Student: The target is a toxin: MRLQPNGLRPQELDKVLKYYGYYVSGQKGSHKQYRHKIKRPITVVQENPADRYIVNQVLEIVDSEG

The starting antibody Fv, numbered sequentially along each chain, is: VH: QVQLQQSGAELMNPGASVKISCKSTGYNFKVHFTEWVKQRPGHGLEWMGEIIPIIGTTNHNEKFKGKAIFTADASSNTAYMELSSLTSEDSAVYYCARLFYGPSGNYAYWGQGTLVTVSA VL: DVLMTQTPLSLPVSLGDQASISCRSSQTLLGSKGNNKLEWYLQKPGQSPKLLIYKASNRASGVPDRVSGSGSGTDFTLKISRVEAEDLGVYYCFQIANEERTFGGGTKLEIK

Folding the sequences together gives this model.
Amino acid sequence: MRLQPNGLRPQELDKVLKYYGYYVSGQKGSHKQYRHKIKRPITVVQENPADRYIVNQVLEIVDSEG
Amino acid sequence: QVQLQQSGAELMNPGASVKISCKSTGYNFKVHFTEWVKQRPGHGLEWMGEIIPIIGTTNHNEKFKGKAIFTADASSNTAYMELSSLTSEDSAVYYCARLFYGPSGNYAYWGQGTLVTVSA
Amino acid sequence: DVLMTQTPLSLPVSLGDQASISCRSSQTLLGSKGNNKLEWYLQKPGQSPKLLIYKASNRASGVPDRVSGSGSGTDFTLKISRVEAEDLGVYYCFQIANEERTFGGGTKLEIK
Repeated sequence: MRLQPNGLRPQELDKVLKYYGYYVSGQKGSHKQYRHKIKRPITVVQENPADRYIVNQVLEIVDSEG
Repeated sequence: QVQLQQSGAELMNPGASVKISCKSTGYNFKVHFTEWVKQRPGHGLEWMGEIIPIIGTTNHNEKFKGKAIFTADASSNTAYMELSSLTSEDSAVYYCARLFYGPSGNYAYWGQGTLVTVSA
Repeated sequence: DVLMTQTPLSLPVSLGDQASISCRSSQTLLGSKGNNKLEWYLQKPGQSPKLLIYKASNRASGVPDRVSGSGSGTDFTLKISRVEAEDLGVYYCFQIANEERTFGGGTKLEIK
């Protein structure tokens, strides 16, 4: 039995981002900002569950070379 | 060169369980969702659910909660679906797929399908 | 749960005819950024499904321009301007607007 609702939580995205070398650079309201040494910055809206388009955007970026 | 290769056909007794594998190559398996889709003979496609290996999160079509369990092994780039308490309603072809929708566009890669037949 | 209704269930055609397939959803598929979260797939006999159209109207790579999608919100249409043998098979609409995705029931495009 699944212990949590469908979808991804912002905390799960945070773990993925940090695994790929991102760090939190700030937060403006519900918008949490992540930066990386060489990859482009990412902003994640803190809603539960996270919007699937945003999830897929994050996954595409962390999978990229730059 | 993205490929999803599924395990072979299964002939099963009612009440048994079966585990279908889906081995992926040509992409970073652990940061992509693997989708599972059912197709009964003479019926259409049904989305069953999905798993993303790096987190282990699964999403289910409500119809298949309690029927299907999704797991993944990131070290072998393999996703699994286990079907329990098999009945004739579970006789179908099952597909794994990588379905993506994002800012650069959408794309889809499908396995070849695995036939599960539940005998009477 | 979003219900997807396709019509017709079977569409017999002659080669060269125009074909039109309808897909209706029980809820809007129009996302907050103005994109319709609807795809069309073709499954040819003995094959896995293939993506044809995404975001209601964008053709996937390799899809000929005689295949087009239109519609918004809850009503969507796939059209094939001149049916060729390679177009035969079962067409499915697929909504990705929520976390529980659903296929339409399918439309079989077949020769009269």

Tutor: All structures and outcomes here are computed predictions, not binding measurements.

Student: Describe the change in predicted affinity resulting from VH F33Q/I55H/T57S.

Tutor: Predicted affinity falls sharply. Originally, VH Phe33 rests against target Leu8, Arg52 and Leu59, while VH Ile55 and Thr57 also touch target Leu8. The variant cannot be placed reliably, so lost hydrophobic packing is only a plausible cause. The starting design remains the template, the best so far, on which each step builds.

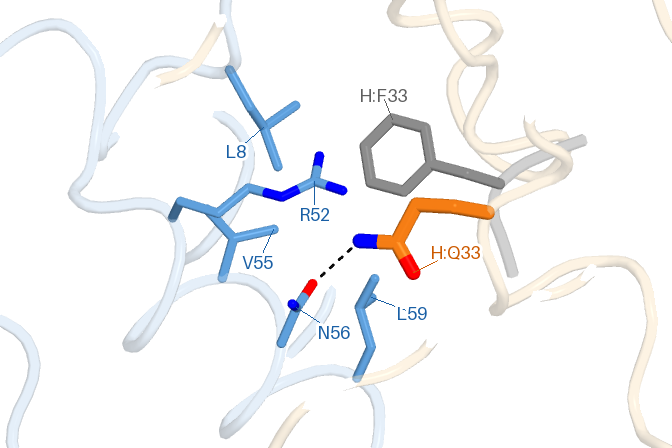
VH F33Q near target Leu8, Arg52 and Leu59, with the old side chain gray, the new one orange and target residues blue. These views use one predicted model apiece and draw its polar contacts as dashes; the description keeps to bonds found in a majority of the models.

Student: Assume VH I54F/F100L/Y101E/P103S is introduced. Is binding predicted to drop?

Tutor: Yes, it's predicted to drop steeply, and no dependable pose emerges. In the template, VH Phe100, Tyr101 and Pro103 lie along the target helix from Arg52 to Glu60, and VH Ile54 meets target Val16, Tyr19 and Tyr20. The substitutions may disturb both patches.

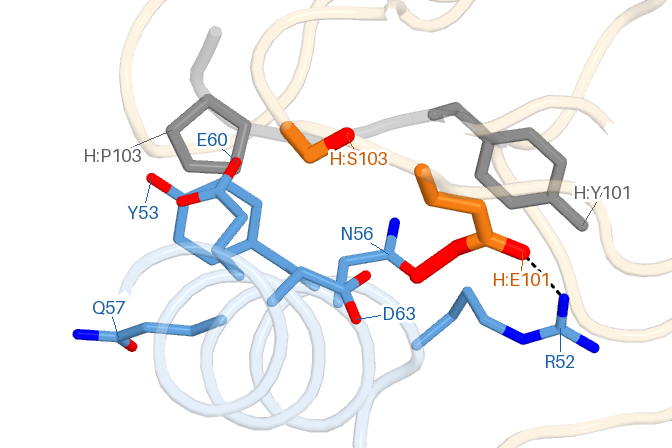
VH Y101E/P103S beside target Arg52, Tyr53, Asn56 and Gln57.

Student: Does VH I54W/I55H/F100H/P103S hurt predicted binding?

Tutor: Yes, it hurts predicted binding. VH Trp54 trades target Tyr19 and Tyr20 for Leu59 and Val62. VH His55 loses target Glu12 and Val16, VH His100 loses target Glu60, and VH Ser103 makes no lasting contact. The tryptophan's new partners apparently cannot offset the thinner packing elsewhere.

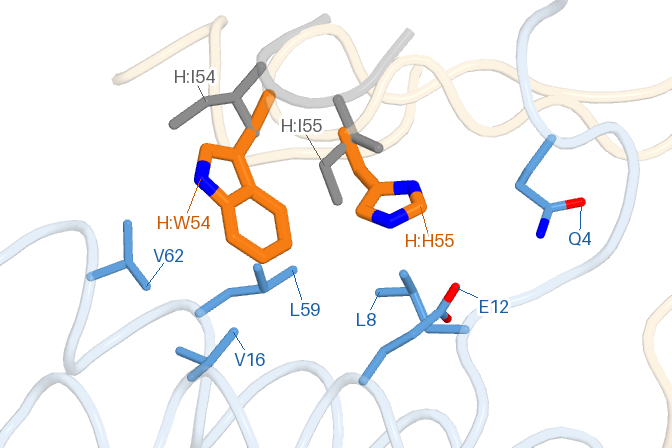
VH I54W/I55H near target Leu8, Val16 and Leu59, with the old binder overlaid on the new pose.

Student: How does predicted affinity change with VH V31L/H32R and VL A97Y/R101Y?

Tutor: Predicted affinity rises, and this becomes the template. In a shifted pose, VH Leu31 reaches target Leu59 and Val62 as well as Tyr20 and Asp63. VH Arg32 turns a hydrogen bond to target Asp63 into a salt bridge, and VL Tyr97 gains contact with target Pro49. VL Tyr101 hydrogen-bonds to target Arg52, replacing an arginine that sets two positive charges side by side. Relieving that repulsion probably helps, though no substitution can be credited alone.

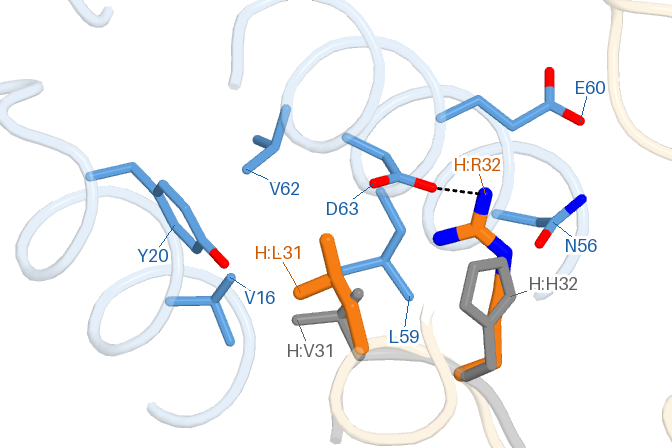
VH V31L/H32R near target Tyr20, Leu59, Val62 and Asp63.

Student: Suppose VH F33L and VL S32E/Y97N are introduced. Is binding expected to drop?

Tutor: Yes, it's expected to drop. VH Leu33 loses the ring's contact with target Arg52, and VL Asn97 lets go of target Pro49. VL Glu32 replaces a hydrogen bond to target Glu47 with a like charge, which probably repels it.

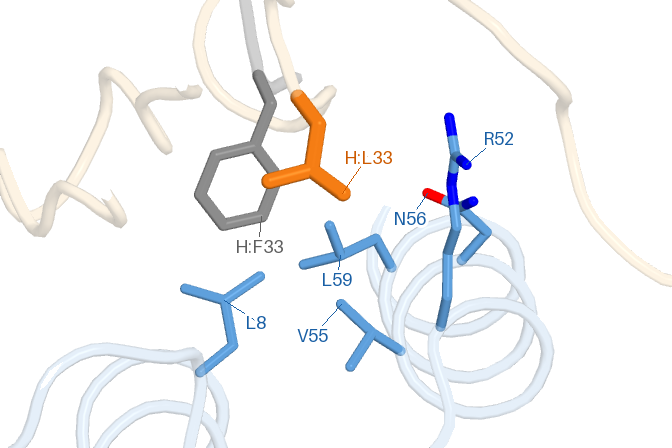
VH F33L beside target Arg52, Val55 and Asn56.

Student: Does VH F33L/Y101R with VL E99T hurt modelled binding?

Tutor: Yes, modelled binding suffers. The pose moves, VH Leu33 only grazes the target, and VL Thr99 touches target Pro49 instead of Asn6. VH Arg101 loses a backbone hydrogen bond to target Asn56 and brings a presumably unwelcome positive charge near target Arg52.

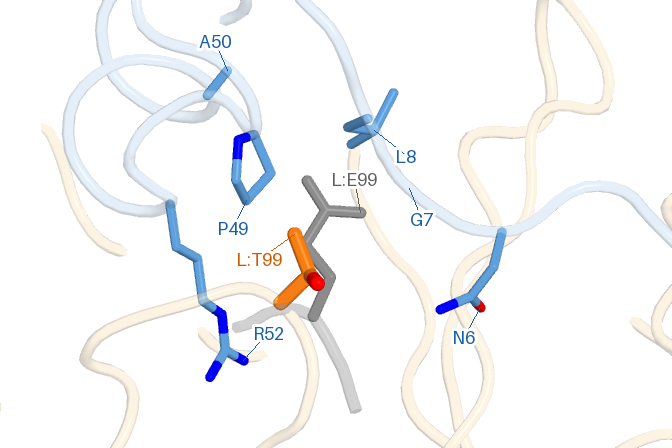
VL E99T near target Asn6, Pro49 and Arg52.

Student: Describe the predicted effect of VH N28D/N59A with VL Y54S/I96F.

Tutor: Predicted affinity falls. VH Asn28 hydrogen-bonds to target Asp63, whereas the similarly shaped aspartate sets acid against acid, a likely penalty. VL Phe96 still meets target Tyr53, but VH Ile54 loses target Tyr19 and Tyr20.

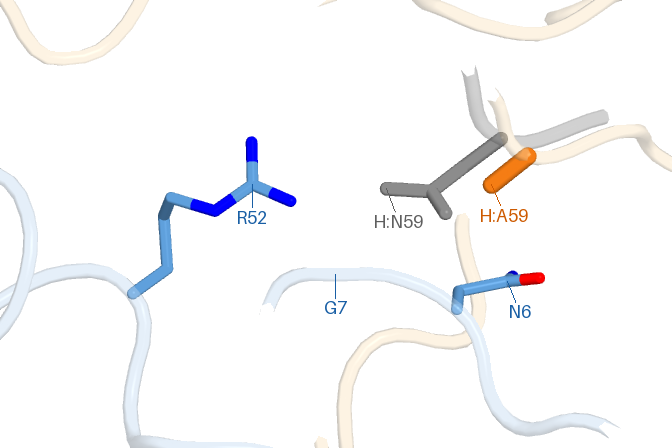
VH N59A beside target Asn6, Gly7 and Arg52.

Student: Assume VH F33M and VL S32G/K37G/Y101L are made. Is binding predicted to drop?

Tutor: Yes, it's predicted to drop a long way. VL Gly37 gives up lysine's salt bridge to target Asp51. Target Arg52 loses its packing against VH Phe33, its hydrogen bond with VL Tyr101 and its salt bridge with VH Glu35. Stripping partners from these charged residues may explain the loss.

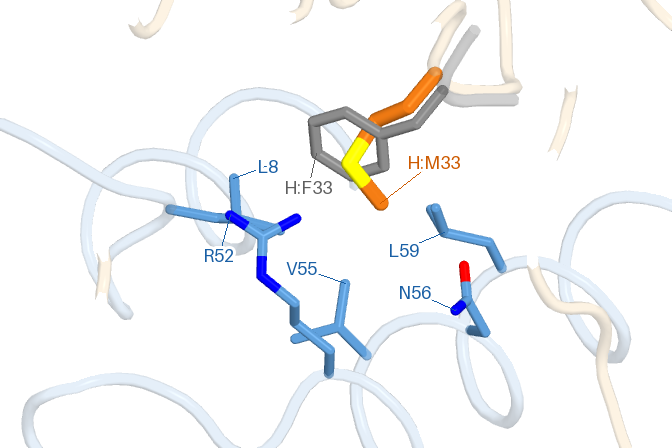
VH F33M near target Leu8, Arg52 and Leu59.

Student: Does VH N28L/F33N with VL Y101F hurt predicted binding?

Tutor: Yes, predicted binding weakens severely. There is no trustworthy pose to read new contacts from. Chemically, though, leucine cannot make VH Asn28's hydrogen bond to target Asp63, and phenylalanine lacks the hydroxyl that VL Tyr101 offers target Arg52.

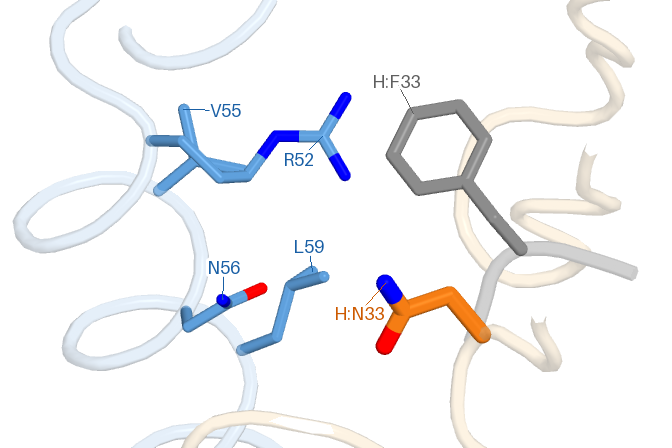
VH F33N beside target Arg52, Val55 and Asn56.

Student: What happens to predicted affinity with VH L31D/N59H and VL K37F?

Tutor: Predicted affinity plunges. VH Asp31 abandons target Leu59 and Val62 and puts negative charge beside target Asp63. VL Phe37 keeps lysine's packing but not its salt bridge to target Asp51. New hydrogen bonds from VH His59 to target Arg9 and Glu12 seem insufficient to compensate.

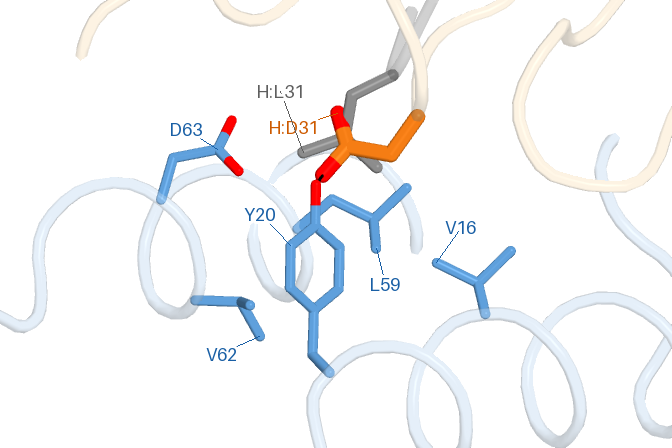
VH L31D near target Tyr20, Leu59, Val62 and Asp63.

Student: If VH L31W and VL K33N/I96K/E99V are introduced, is binding predicted to drop?

Tutor: Yes, a drop is predicted. The binder shifts, VH Trp31 misses target Leu59, and VL Lys96 loses isoleucine's contact with target Tyr53. Tryptophan may fit this patch less well than leucine, but the VL substitutions could equally be responsible.

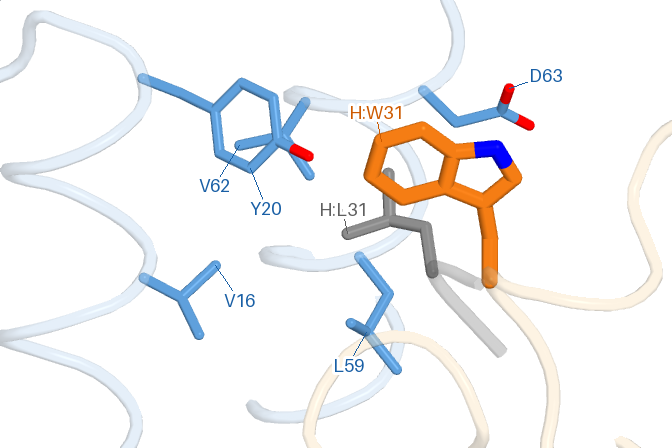
VH L31W beside target Tyr20, Val62 and Asp63.

Student: Does VH F33Q/E50Q/N59Q hurt computed binding?

Tutor: Yes, computed binding weakens. Neutral VH Gln50 merely brushes target Arg52, where glutamate forms a salt bridge. VH Gln33 also leaves that arginine and hydrogen-bonds to target Asn56, while VH Gln59 meets target Gly7. The arginine contacts appear to be worth more than these replacements.

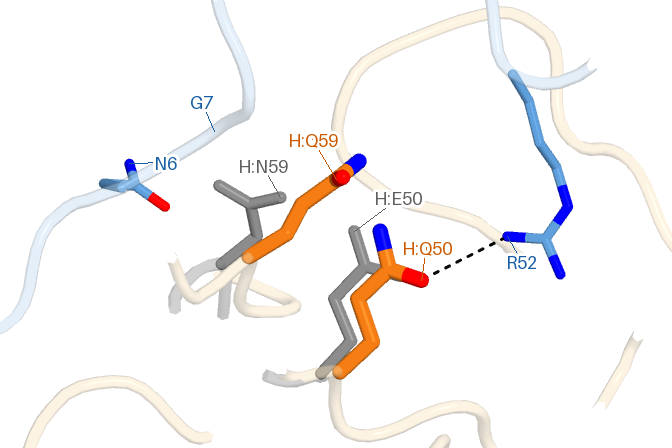
VH E50Q/N59Q near target Asn6, Gly7 and Arg52, with the old binder overlaid on the new pose.

Student: Describe the change in predicted affinity from VH E35P/N59E/F100W.

Tutor: Predicted affinity falls. VH Pro35 removes a salt bridge to target Arg52, and VH Trp100 exchanges target Arg52 and Asn56 for Glu60. VH Glu59 gains a hydrogen bond to the backbone of target Gly7, but uncovering the arginine again seems costly.

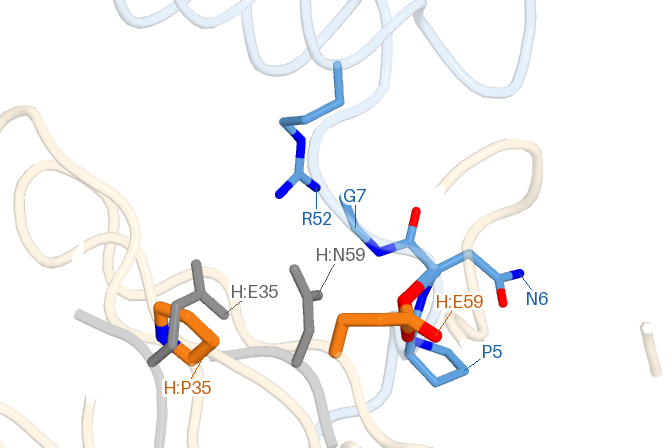
VH E35P/N59E near target Asn6, Gly7 and Arg52.

Student: Assume a step introduces VH R32K/F33W and VL E99K. Is binding expected to drop?

Tutor: Yes, it's expected to drop, though contacts at the substituted positions don't explain why. VH Lys32 keeps the salt bridge to target Asp63, and VH Trp33 touches target Leu8 and Arg52. A shift in pose may matter, since VH Phe100 loses target Arg52 and VL Ser32 loses its hydrogen bond to target Glu47.

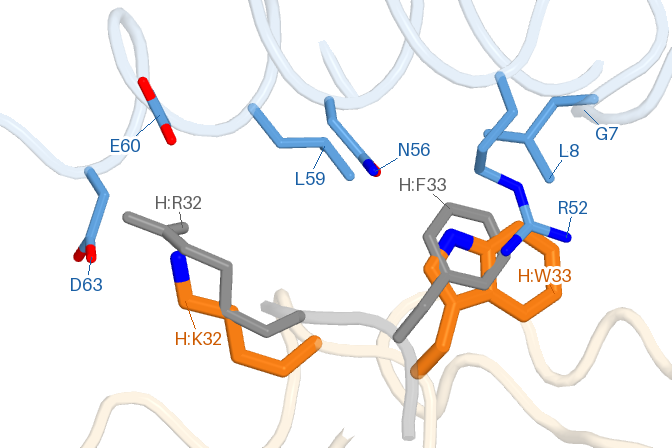
VH R32K/F33W beside target Leu8, Arg52 and Asp63.

Student: Does VH I55W/S104V with VL Y101D hurt predicted binding?

Tutor: Yes, it hurts predicted binding, despite appealing contacts. VH Trp55 spreads over target Leu8, Leu13, Val16, Val55 and Leu59, and VL Asp101 forms a salt bridge with target Arg52. However, the pose changes, VH Phe33 leaves that arginine, and VH Val104 loses serine's hydrogen bonds to target Glu60. The local gains may come at the expense of overall fit.

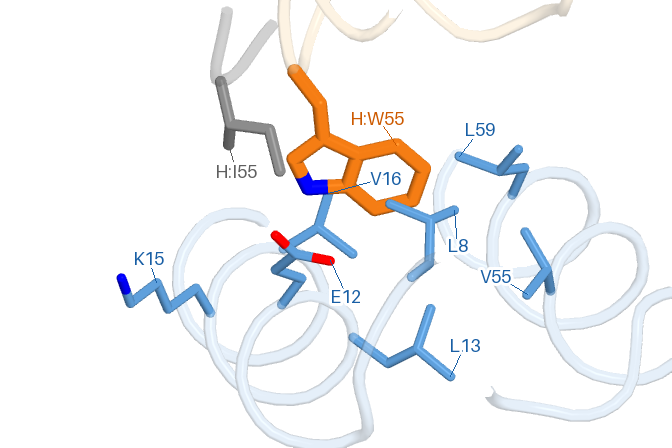
VH I55W among target Leu8, Leu13, Val16 and Leu59.

Student: How does predicted affinity respond to VH I52F/I55L/G105Y?

Tutor: Predicted affinity rises, making this the template. Where isoleucine only skims target Leu59, VH Phe52 rests on both Leu8 and Leu59. VH Leu55 keeps target Glu12 and swaps Lys15 for Val16, and VH Tyr105 reaches target Glu60, where glycine offers no side chain. Better hydrophobic coverage plausibly outweighs a few contacts lost elsewhere, though the individual contributions are unknown.

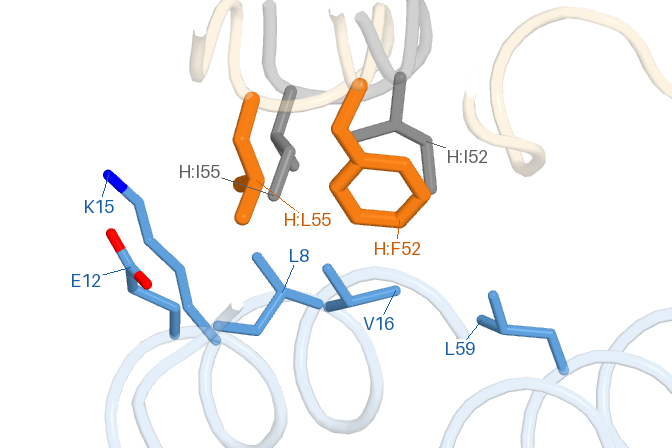
VH I52F/I55L near target Leu8, Glu12, Val16 and Leu59.

Student: Suppose VH T57V/S104E and VL G31S are introduced. Is binding predicted to drop?

Tutor: No, it's predicted to rise, and these substitutions are kept. VH Val57 replaces threonine's hydroxyl with a methyl and settles against target Leu8, which may help. VH Glu104 loses a hydrogen bond to target Glu60, and neither it nor VL Ser31 holds a stable contact, so the contacts explain no benefit from those two.

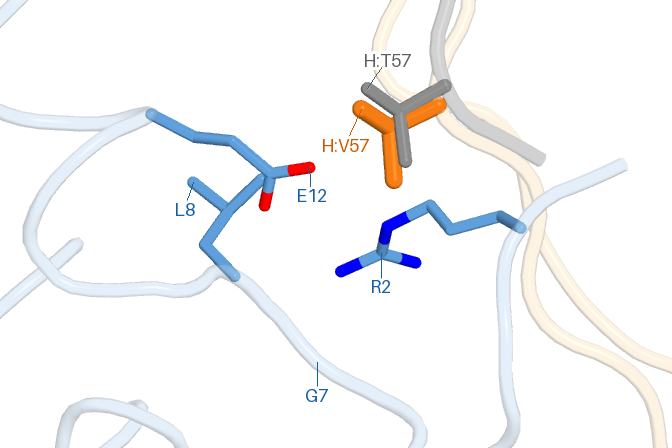
VH T57V beside target Arg2, Leu8 and Glu12.

Student: Which design is best overall?

Tutor: The one from that step, which is predicted to bind far better than the start. It carries VH V31L/H32R/I52F/I55L/T57V/S104E/G105Y and VL G31S/A97Y/R101Y.

Its sequence is: VH: QVQLQQSGAELMNPGASVKISCKSTGYNFKLRFTEWVKQRPGHGLEWMGEIFPILGVTNHNEKFKGKAIFTADASSNTAYMELSSLTSEDSAVYYCARLFYGPEYNYAYWGQGTLVTVSA VL: DVLMTQTPLSLPVSLGDQASISCRSSQTLLSSKGNNKLEWYLQKPGQSPKLLIYKASNRASGVPDRVSGSGSGTDFTLKISRVEAEDLGVYYCFQIYNEEYTFGGGTKLEIK

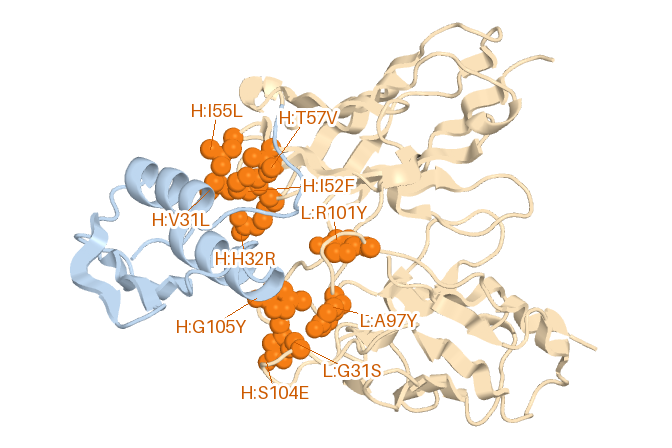
The final complex, with the target pale blue, the binder pale orange and side chains that differ from the start as orange spheres.

Student: What does this target want from a binder?

Tutor: The predictions favor surrounding target Arg52 with acids and aromatic rings: VH Glu35, VH Glu50 and VL Glu99 for salt bridges, VH Phe33 and Phe100 for packing, and VL Tyr101 for a hydrogen bond. Target Asp63 suits positive VH Arg32 and hydrogen-bonding VH Asn28, while target Asp51 pairs with VL Lys37.

They also favor hydrophobic cover, with VH Phe52, Leu55 and Val57 over the target's Leu8, Val16 and Leu59 patch, VH Leu31 and Ile54 against target Tyr20, and VH Tyr105 and VL Ile96 against target Tyr53.

They disfavor positive charge beside target Arg52, acids beside target Asp63 or Glu47, and broken salt bridges. Every step replacing VH Phe33 fares worse, as does every step adding tryptophan. Because the substitutions always come in groups, each preference remains an inference.